User: What surface of the target does this minibinder cover? These are the sequences.

Target, troponin C of slow skeletal and cardiac muscle: MDDIYKAAVEQLTEEQKNEFKAAFDIFVLGAEDGCISTKELGKVMRMLGQNPTPEELQEMIDEVDEDGSGTVDFDEFLVMMVRCMKDDSKGKSEEELSDLFRMFDKNADGYIDLEELKIMLQATGETITEDDIEELMKDGDKNNDGRIDYDEFLEFMKGVE

Starting binder: SRRARRRLYLLIQLFRLQYLGSFSRRFRYALRTAYAAVRVGREDGEEPEDVLLRFVRAVRRAQ

Structure prediction before any mutation:
């Protein structure tokens, strides 16, 4: 049932809806009816470095497409976005976040090495100052040891601005 | 550090998408990733598609 999430959609600010519309527009990619089909989803997934099969794309659409239309319109997209954000805020993704943490905890010592993440972030071509990165390390590294433990990682993942 | 947080969040979401979850959860993670790219791009007037391409390249090279 999506009724809780539908109510939360109505409480979104106009700025939030505008940002979600821009994200939706990435998926639509010029579709005349303004809806996401497996074709549009496949193009975006490949842009994101994925290579789903046609069957996988259909399963993704089916998760959202309760009425069997075969496409996802903006209202369905909004419900799904709110659903994802509320589930993460309530810690329903903890098993997945634990797996993600272990992927960054390369030494298996219970900590993420922020220097490695800093290098990858700089490799994106972003203009990030040394002060920005130093401040980020202080926010995530509350023990001042240059590392982030799992609890700090969870808090970072919940604090979407 | 808001700029740095948003960019790190986008990077981590791409790793999450690349390595975790069932197919059905990949769509939900792709949505989160696209949203994060919009927020990064708006700070500098960059199209979110261009943001995504830069970050995807960085993630691929880290593999």
């Amino acid at each position: 049932m999506d009724d809780i999430y539908k109510a939360a959609v109505e409480q979104l600010t106009e700025e939030q809806k505008n940002e979600f519309k821009a994200a939706f527009d990435i998926f639509v990619l010029g579709a005349e009816d303004g809806c996401i089909s497996t074709k549009e989803l496949g193009k975006v997934m490949r842009m994101l470095g994925q290579n789903p099969t046609p069957e996988e794309l259909q399963e993704m659409i089916d998760e959202v497409d309760e009425d069997g239309s075969g496409t996802v319109d903006f209202d369905e997209f909004l419900v799904m976005m709110v659903r994802c954000m509320k589930d993460d805020s309530k810690g329903k993704s903890e098993e997945e976040l634990s797996d993600l943490f272990r992927m960054f905890d390369k030494n298996a010592d219970g900590y993420i090495d922020l220097e490695e993440l800093k290098i990858m972030l700089q490799a994106t071509g972003e203009t990030i100052t040394e002060d920005d990165i130093e401040e980020l390390m202080k926010d995530g590294d509350k023990n001042n040891d240059g590392r982030i433990d799992y609890d700090e990682f969870l808090e970072f993942m919940k604090g979407v601005e | 550090s808001r700029r740095a947080r948003r960019r790190l969040y986008l990077l981590i979401q791409l790793f999450r998408l690349q390595y975790l979850g069932s197919f059905s959860r990949r769509f939900r993670y792709a949505l989160r990733t696209a949203y994060a790219a919009v927020r990064v791009g708006r700070e500098d007037g960059e199209e979110p598609e261009d943001v995504l391409l830069r970050f995807v390249r960085a993630v691929r090279r880290a593999q």

Advisor: Its three helices cover a mostly helical surface across both lobes of troponin C, rich in methionine, leucine and phenylalanine and dotted with acidic residues. All structures and binding effects here come from computation, not experiment. Each design is compared with the reference, the best design so far.

User: What does L52F do to affinity?

Advisor: It sharply reduces predicted affinity. Binder L52, in helix 3, rests against target L48, and with phenylalanine the complex cannot be modelled reliably. The ring may be too bulky here.

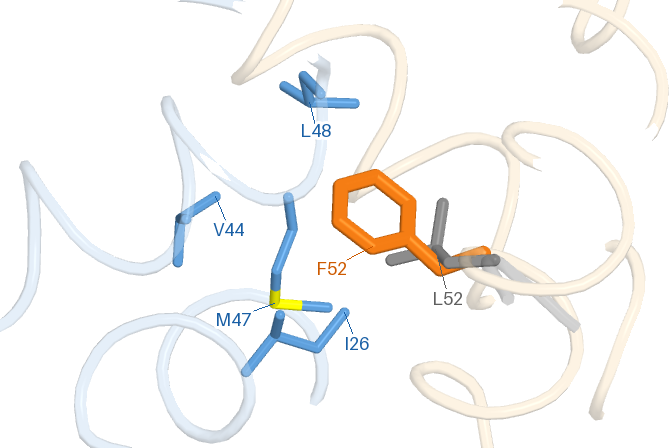
L52F beside target I26, V44, M47 and L48, with the old side chain gray, the new one orange and target residues blue. Each close-up shows one of several predicted models, with close polar atoms joined by dashes; the text follows the consensus of the predictions, so the two can differ.

User: Do Y29L and R32E make the binder stickier?

Advisor: No, it is predicted to be about equally sticky, so the reference stays. In helix 2, position 29 loses its hydrogen bond to target E96. Position 32 still touches target C84 but gives up a hydrogen bond to that backbone and a salt bridge to D88. The contacts do not explain why this costs so little.

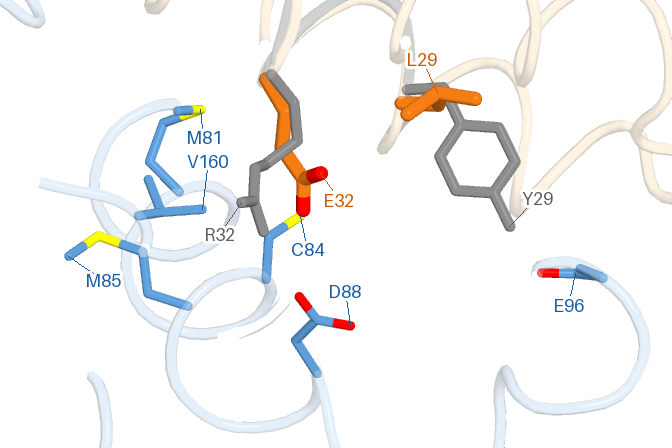
R32E and Y29L near target C84, M85, D88 and E96.

User: Is E49I expected to keep, gain or lose binding?

Advisor: It is likely to gain binding, and becomes the reference. In helix 3, glutamate lies against target I26, whereas isoleucine meets M47. A hydrocarbon side chain probably suits this oily patch better than a charge.

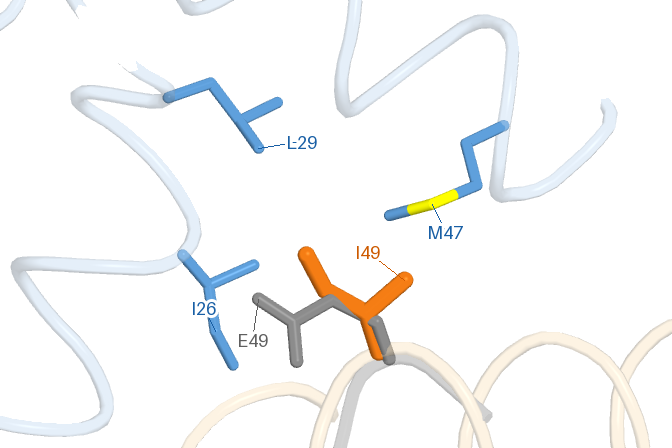
E49I with target I26, L29 and M47.

User: Does the binder bind better with Y35E?

Advisor: No, predicted binding is far worse. Binder Y35, in helix 2, hydrogen-bonds to target E19 and nestles against F20, M81 and M85. Glutamate yields no dependable bound structure, plausibly because it removes the ring and brings a negative charge toward E19.

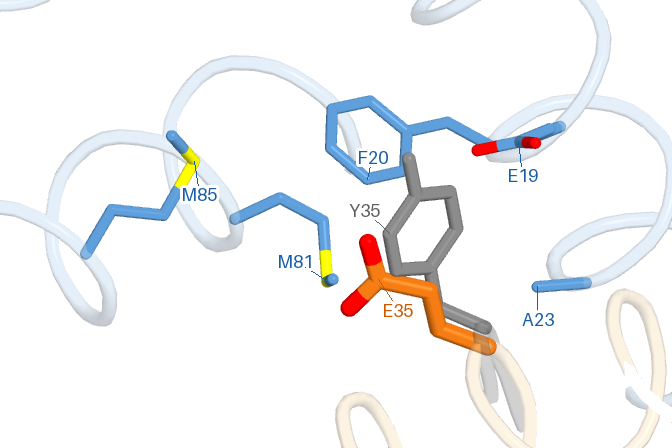
Y35E among target E19, F20, M81 and M85.

User: With L11V, would the complex be more or less stable?

Advisor: Less stable, by prediction. Binder L11, in helix 1, sits against target M120 and L121, while valine only grazes M120 and T124. It seems too short to fill the space.

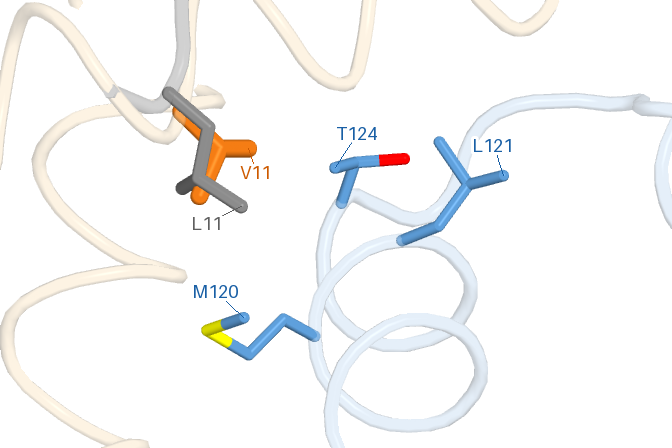
L11V beside target M120, L121 and T124.

User: How do I12F and R16M affect affinity?

Advisor: They leave computed affinity about the same and are not kept. In helix 1, phenylalanine retains isoleucine's contacts with target L100, F104, F153 and M157, adding L117 and F156. Methionine keeps arginine's contact with target L100 and adds E96 and L97. Touching more residues does not guarantee a gain.

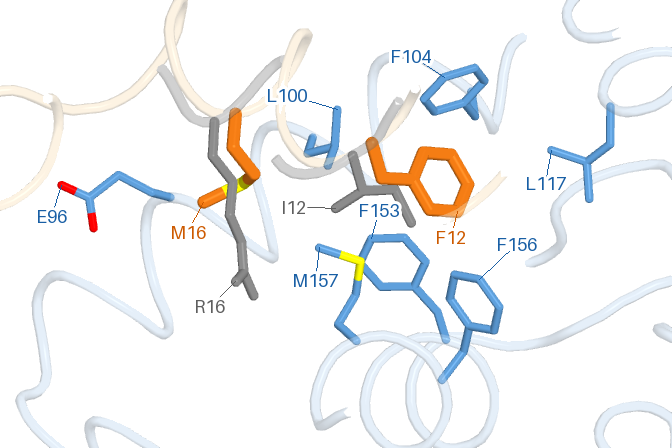
I12F and R16M with target E96, L100, F104, L117 and F156.

User: Is the binder stickier with R5M and A30M?

Advisor: No, it is modelled as less sticky. In helix 1, position 5 trades a salt bridge with target D139 and contact with L136 for contact with F156. In helix 2, position 30 extends beyond target M45 to F27, L41, V44 and L48. The lost bridge or crowding could be responsible, but the changes are not separated.

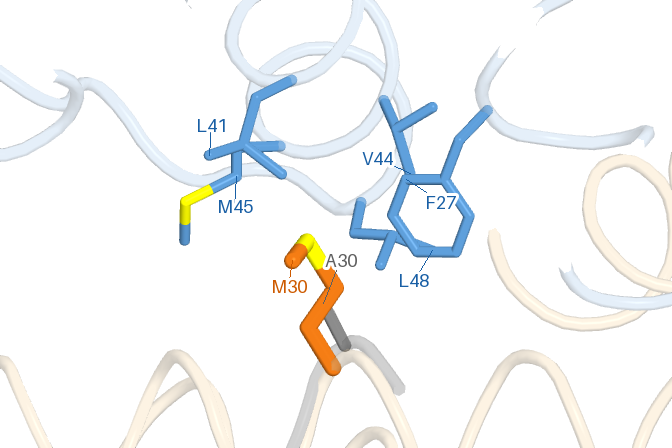
A30M among target F27, L41, V44, M45 and L48.

User: Should R32Y with F55K keep, gain or lose binding?

Advisor: The pair is expected to lose a great deal. Tyrosine at 32 preserves the hydrogen bond to target C84's backbone but drops the D88 salt bridge. Lysine at 55, in helix 3, replaces ring contacts with target T124 and E126 by a salt bridge to E126. Losing the ring may matter more, since the earlier design with R32E tolerates losing that arginine.

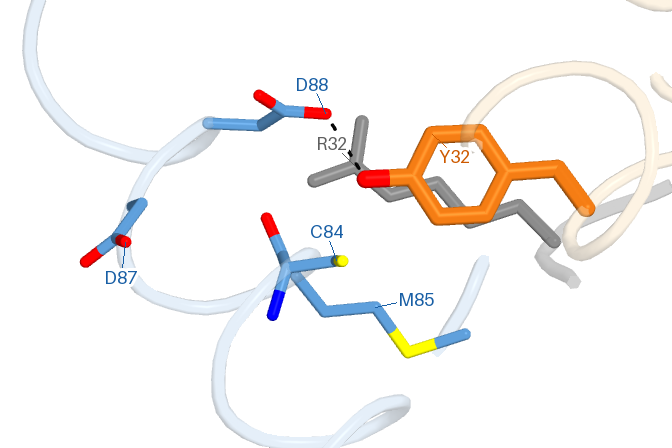
R32Y near target C84, M85, D87 and D88.

User: Does F23L improve binding?

Advisor: No, predicted binding is about the same, and the reference stands. Leucine, early in helix 2, keeps the ring's contacts with target E56 and M60 and adds E59, so another sizeable nonpolar residue apparently serves.

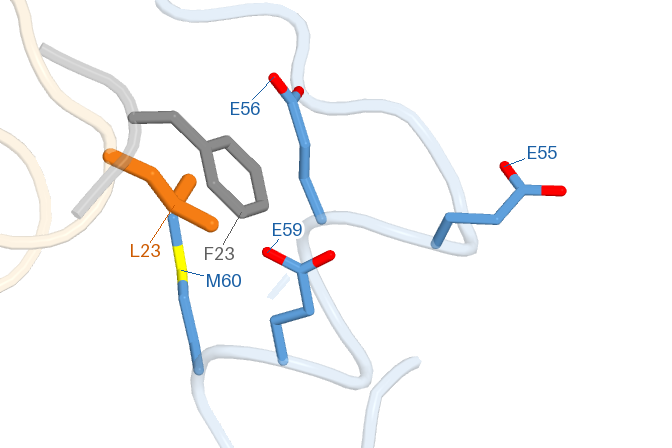
F23L beside target E56, E59 and M60.

User: Would R39N and P48V make the complex more or less stable?

Advisor: Much less stable, as modelled. Binder R39, in helix 2, forms a salt bridge with target E161, whereas asparagine merely brushes E19. Position 48 touches target I26 either way. The lost bridge may matter, as may losing proline near the start of helix 3.

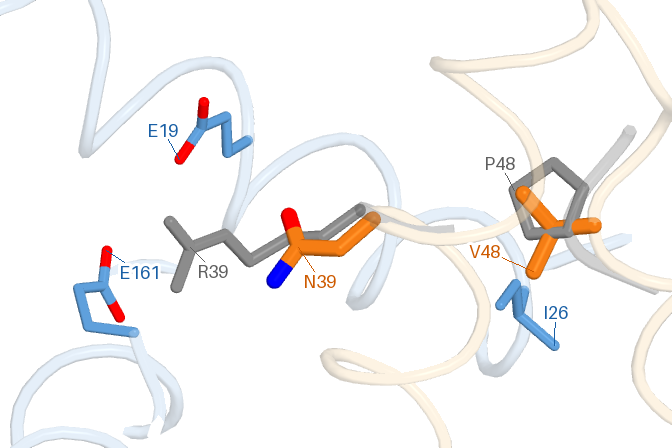
R39N and P48V with target E19, I26 and E161.

User: What happens to affinity with L20A and V38A?

Advisor: Predicted affinity rises, and both join E49I in the reference. Loop position 20 now scarcely reaches target E96, while position 38 in helix 2 keeps target A22 and A23 but leaves E19. Elsewhere, binder R3 gains a salt bridge to target E126. Smaller side chains may let the binder settle differently, though neither change can be credited alone.

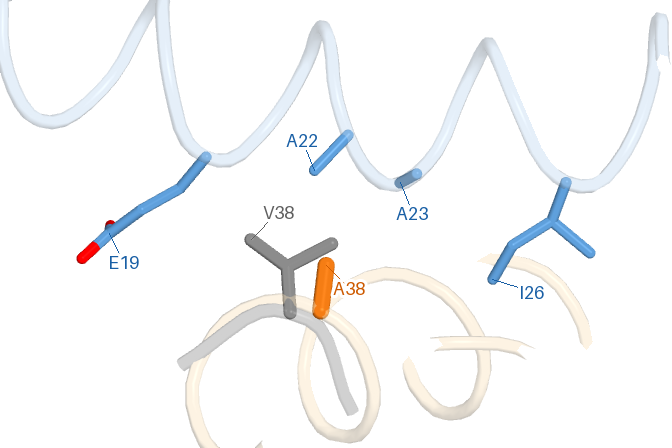
V38A facing target E19, A22, A23 and I26.

User: Do F55W and V56A make it stickier?

Advisor: Yes, it is predicted to be stickier, and both carry forward. Tryptophan keeps the ring contacts with target T124 and E126 and adds a hydrogen bond to E126. Position 56 only skims target M47 and L48 before and after. The indole's hydrogen bond is a plausible cause, though its effect is not isolated.

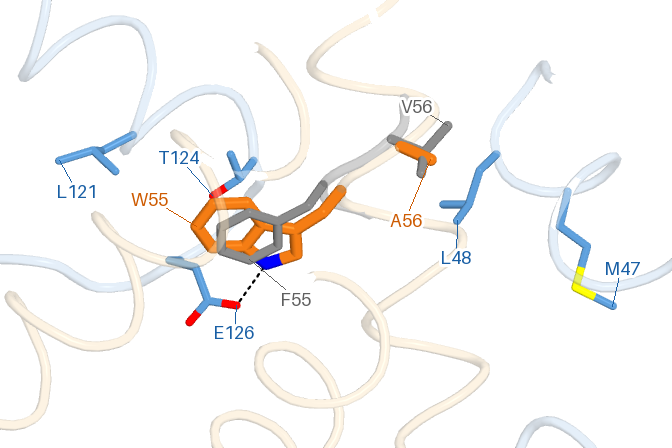
F55W and V56A with target M47, L48, T124 and E126.

User: Is Y29L alone expected to keep, gain or lose binding?

Advisor: It is likely to lose binding. Tyrosine hydrogen-bonds to target E96, while leucine finds no lasting partner. That bond may help here, but the same loss is tolerated alongside R32E in the starting binder, so its value seems to depend on the surrounding sequence.

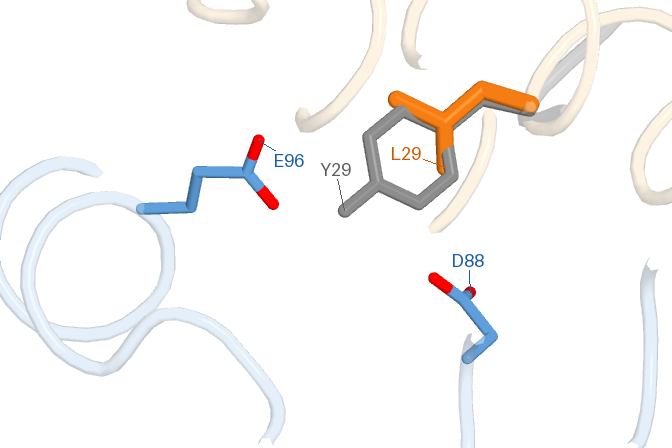
Y29L near target D88 and E96.

User: Does it bind better with A34V and R39P?

Advisor: No, far worse in the prediction. Binder A34 touches target F27 and binder R39 touches target E19, but the changed design has no reliable placement. Valine could crowd the interface, and proline could distort helix 2.

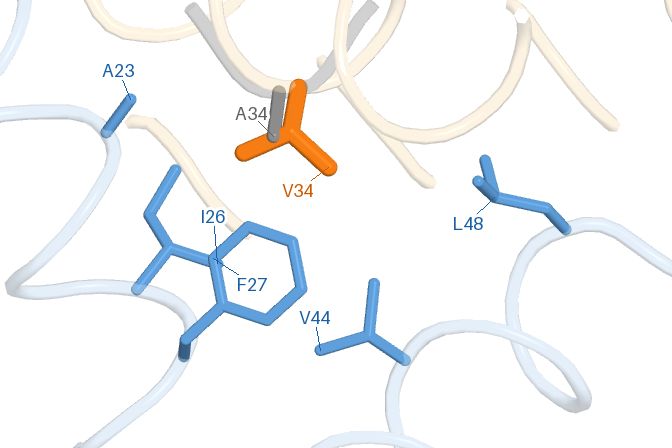
A34V among target A23, I26, F27, V44 and L48.

User: If Y29D and Y35R go in, is the complex more or less stable?

Advisor: It is computed to be far less stable. Aspartate at 29 loses the hydrogen bond to target E96, which shares its charge. Arginine at 35 forms salt bridges with target E19 and E161 and still touches F20 and M81, but loses M85. The new bridges apparently cannot make up for replacing both tyrosines.

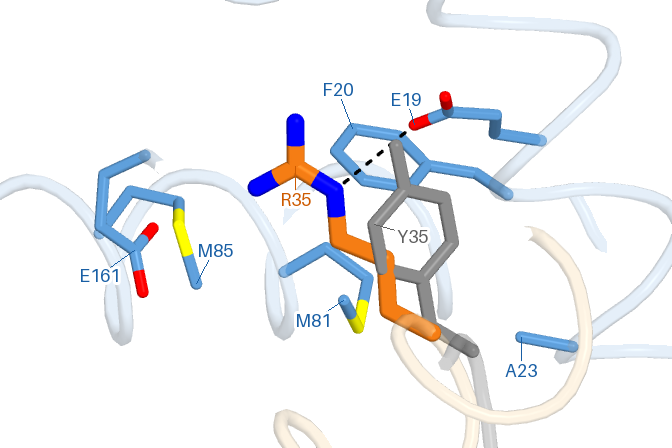
Y35R with target E19, F20, M81, M85 and E161.

User: What do L31I and R39S do to affinity?

Advisor: They greatly reduce predicted affinity. Binder L31, in helix 2, fits among target F27, M80, M81 and C84, while binder R39 meets target E19. No trustworthy complex emerges after the changes. Isoleucine's branching near the backbone may fit poorly, but every design replacing R39 also fares badly, leaving the cause open.

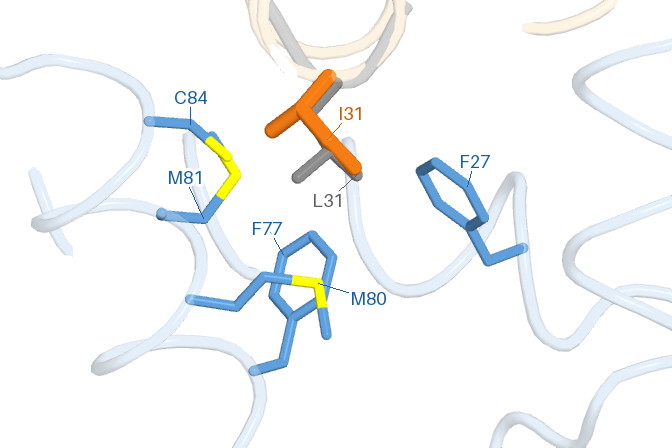
L31I among target F27, F77, M80, M81 and C84.

User: Is it stickier with F23N and R28Y?

Advisor: No, it is expected to be much less sticky. Asparagine at 23 hydrogen-bonds to target E59 and keeps M60, but loses M45, P52 and E56. Tyrosine at 28, also in helix 2, keeps target C84 and adds M81 but forfeits the D88 salt bridge. Lost nonpolar contact and lost charge pairing could both contribute.

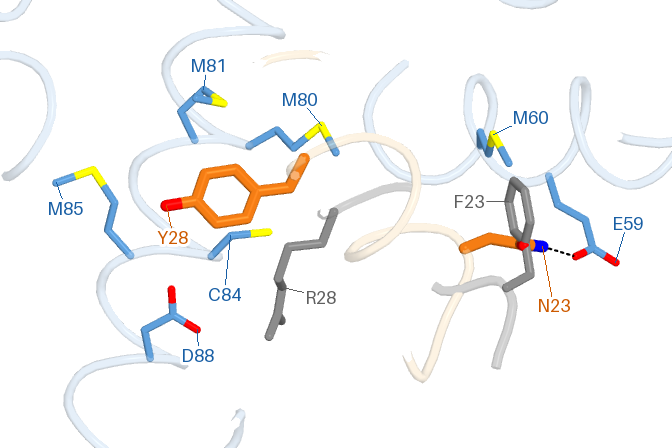
F23N and R28Y near target E59, M60, M81, C84 and D88.

User: Would A4K with L8Y keep, gain or lose binding?

Advisor: The pair is predicted to keep it, and the reference is unchanged. In helix 1, position 4 shifts from target D132 and L136 to E135. Tyrosine at 8 meets target L136 and F156 as leucine does, suggesting room for a ring.

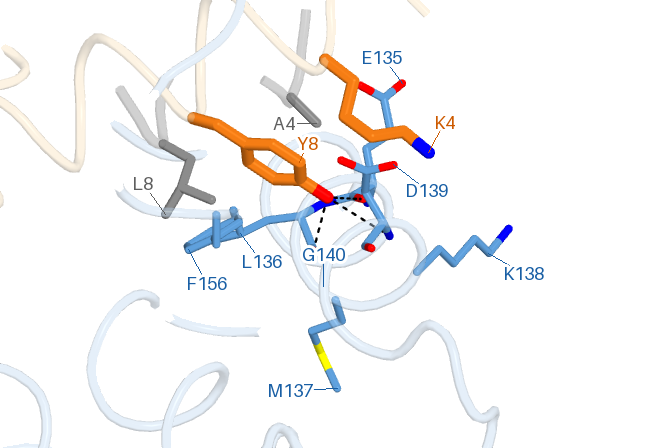
L8Y and A4K beside target E135, L136 and F156.

User: Does A58V give better binding?

Advisor: No, modelled binding is about the same, so alanine stays. Valine in helix 3 adds target A123 to the existing T124 contact without evident benefit.

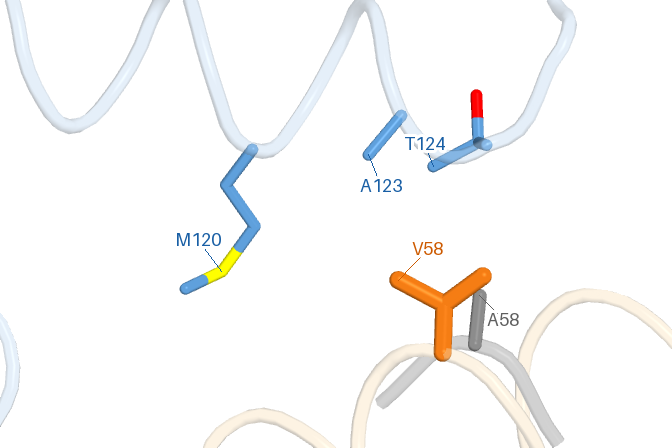
A58V with target M120, A123 and T124.

User: Which design is best overall?

Advisor: The one combining L20A, V38A, E49I, F55W and V56A. It has a confidently modelled interface and is predicted to bind far better than the start.

Its sequence: SRRARRRLYLLIQLFRLQYAGSFSRRFRYALRTAYAAARVGREDGEEPIDVLLRWARAVRRAQ

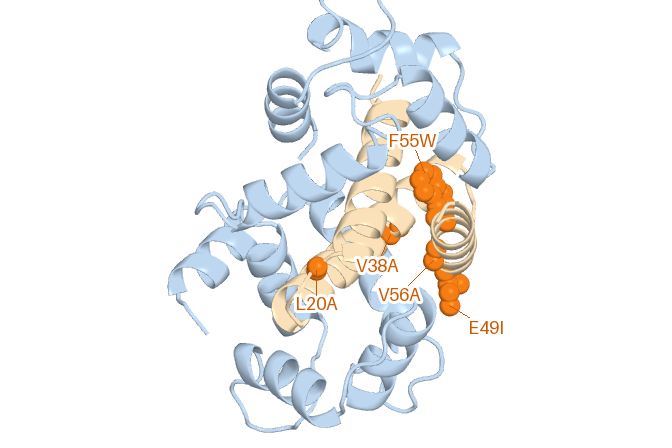
The whole final complex, with the target pale blue, the binder pale orange and side chains that differ from the start as orange spheres.

User: What does this target want from a binder?

Advisor: The predictions favor well-fitted nonpolar side chains across both lobes. Single changes give the clearest evidence: leucine at binder 11 against target M120 and L121, leucine at 52 against target L48, isoleucine at 49 by target M47, and tyrosine at 35, joining a bond to target E19 with ring contacts to F20, M81 and M85. Tyrosine at 29, facing target E96, is also favored in the best design.

Paired changes more tentatively support tryptophan at binder 55 beside target E126, alanines at 20, 38 and 56, a sizeable nonpolar residue at 23, and keeping binder R28, L31 and R39.

The predictions disfavor a ring at binder 52, a shorter side chain at 11 and charge at 35, and possibly extra bulk at 30 or 34 and proline within helix 2. They reward fit more consistently than added contacts or salt bridges.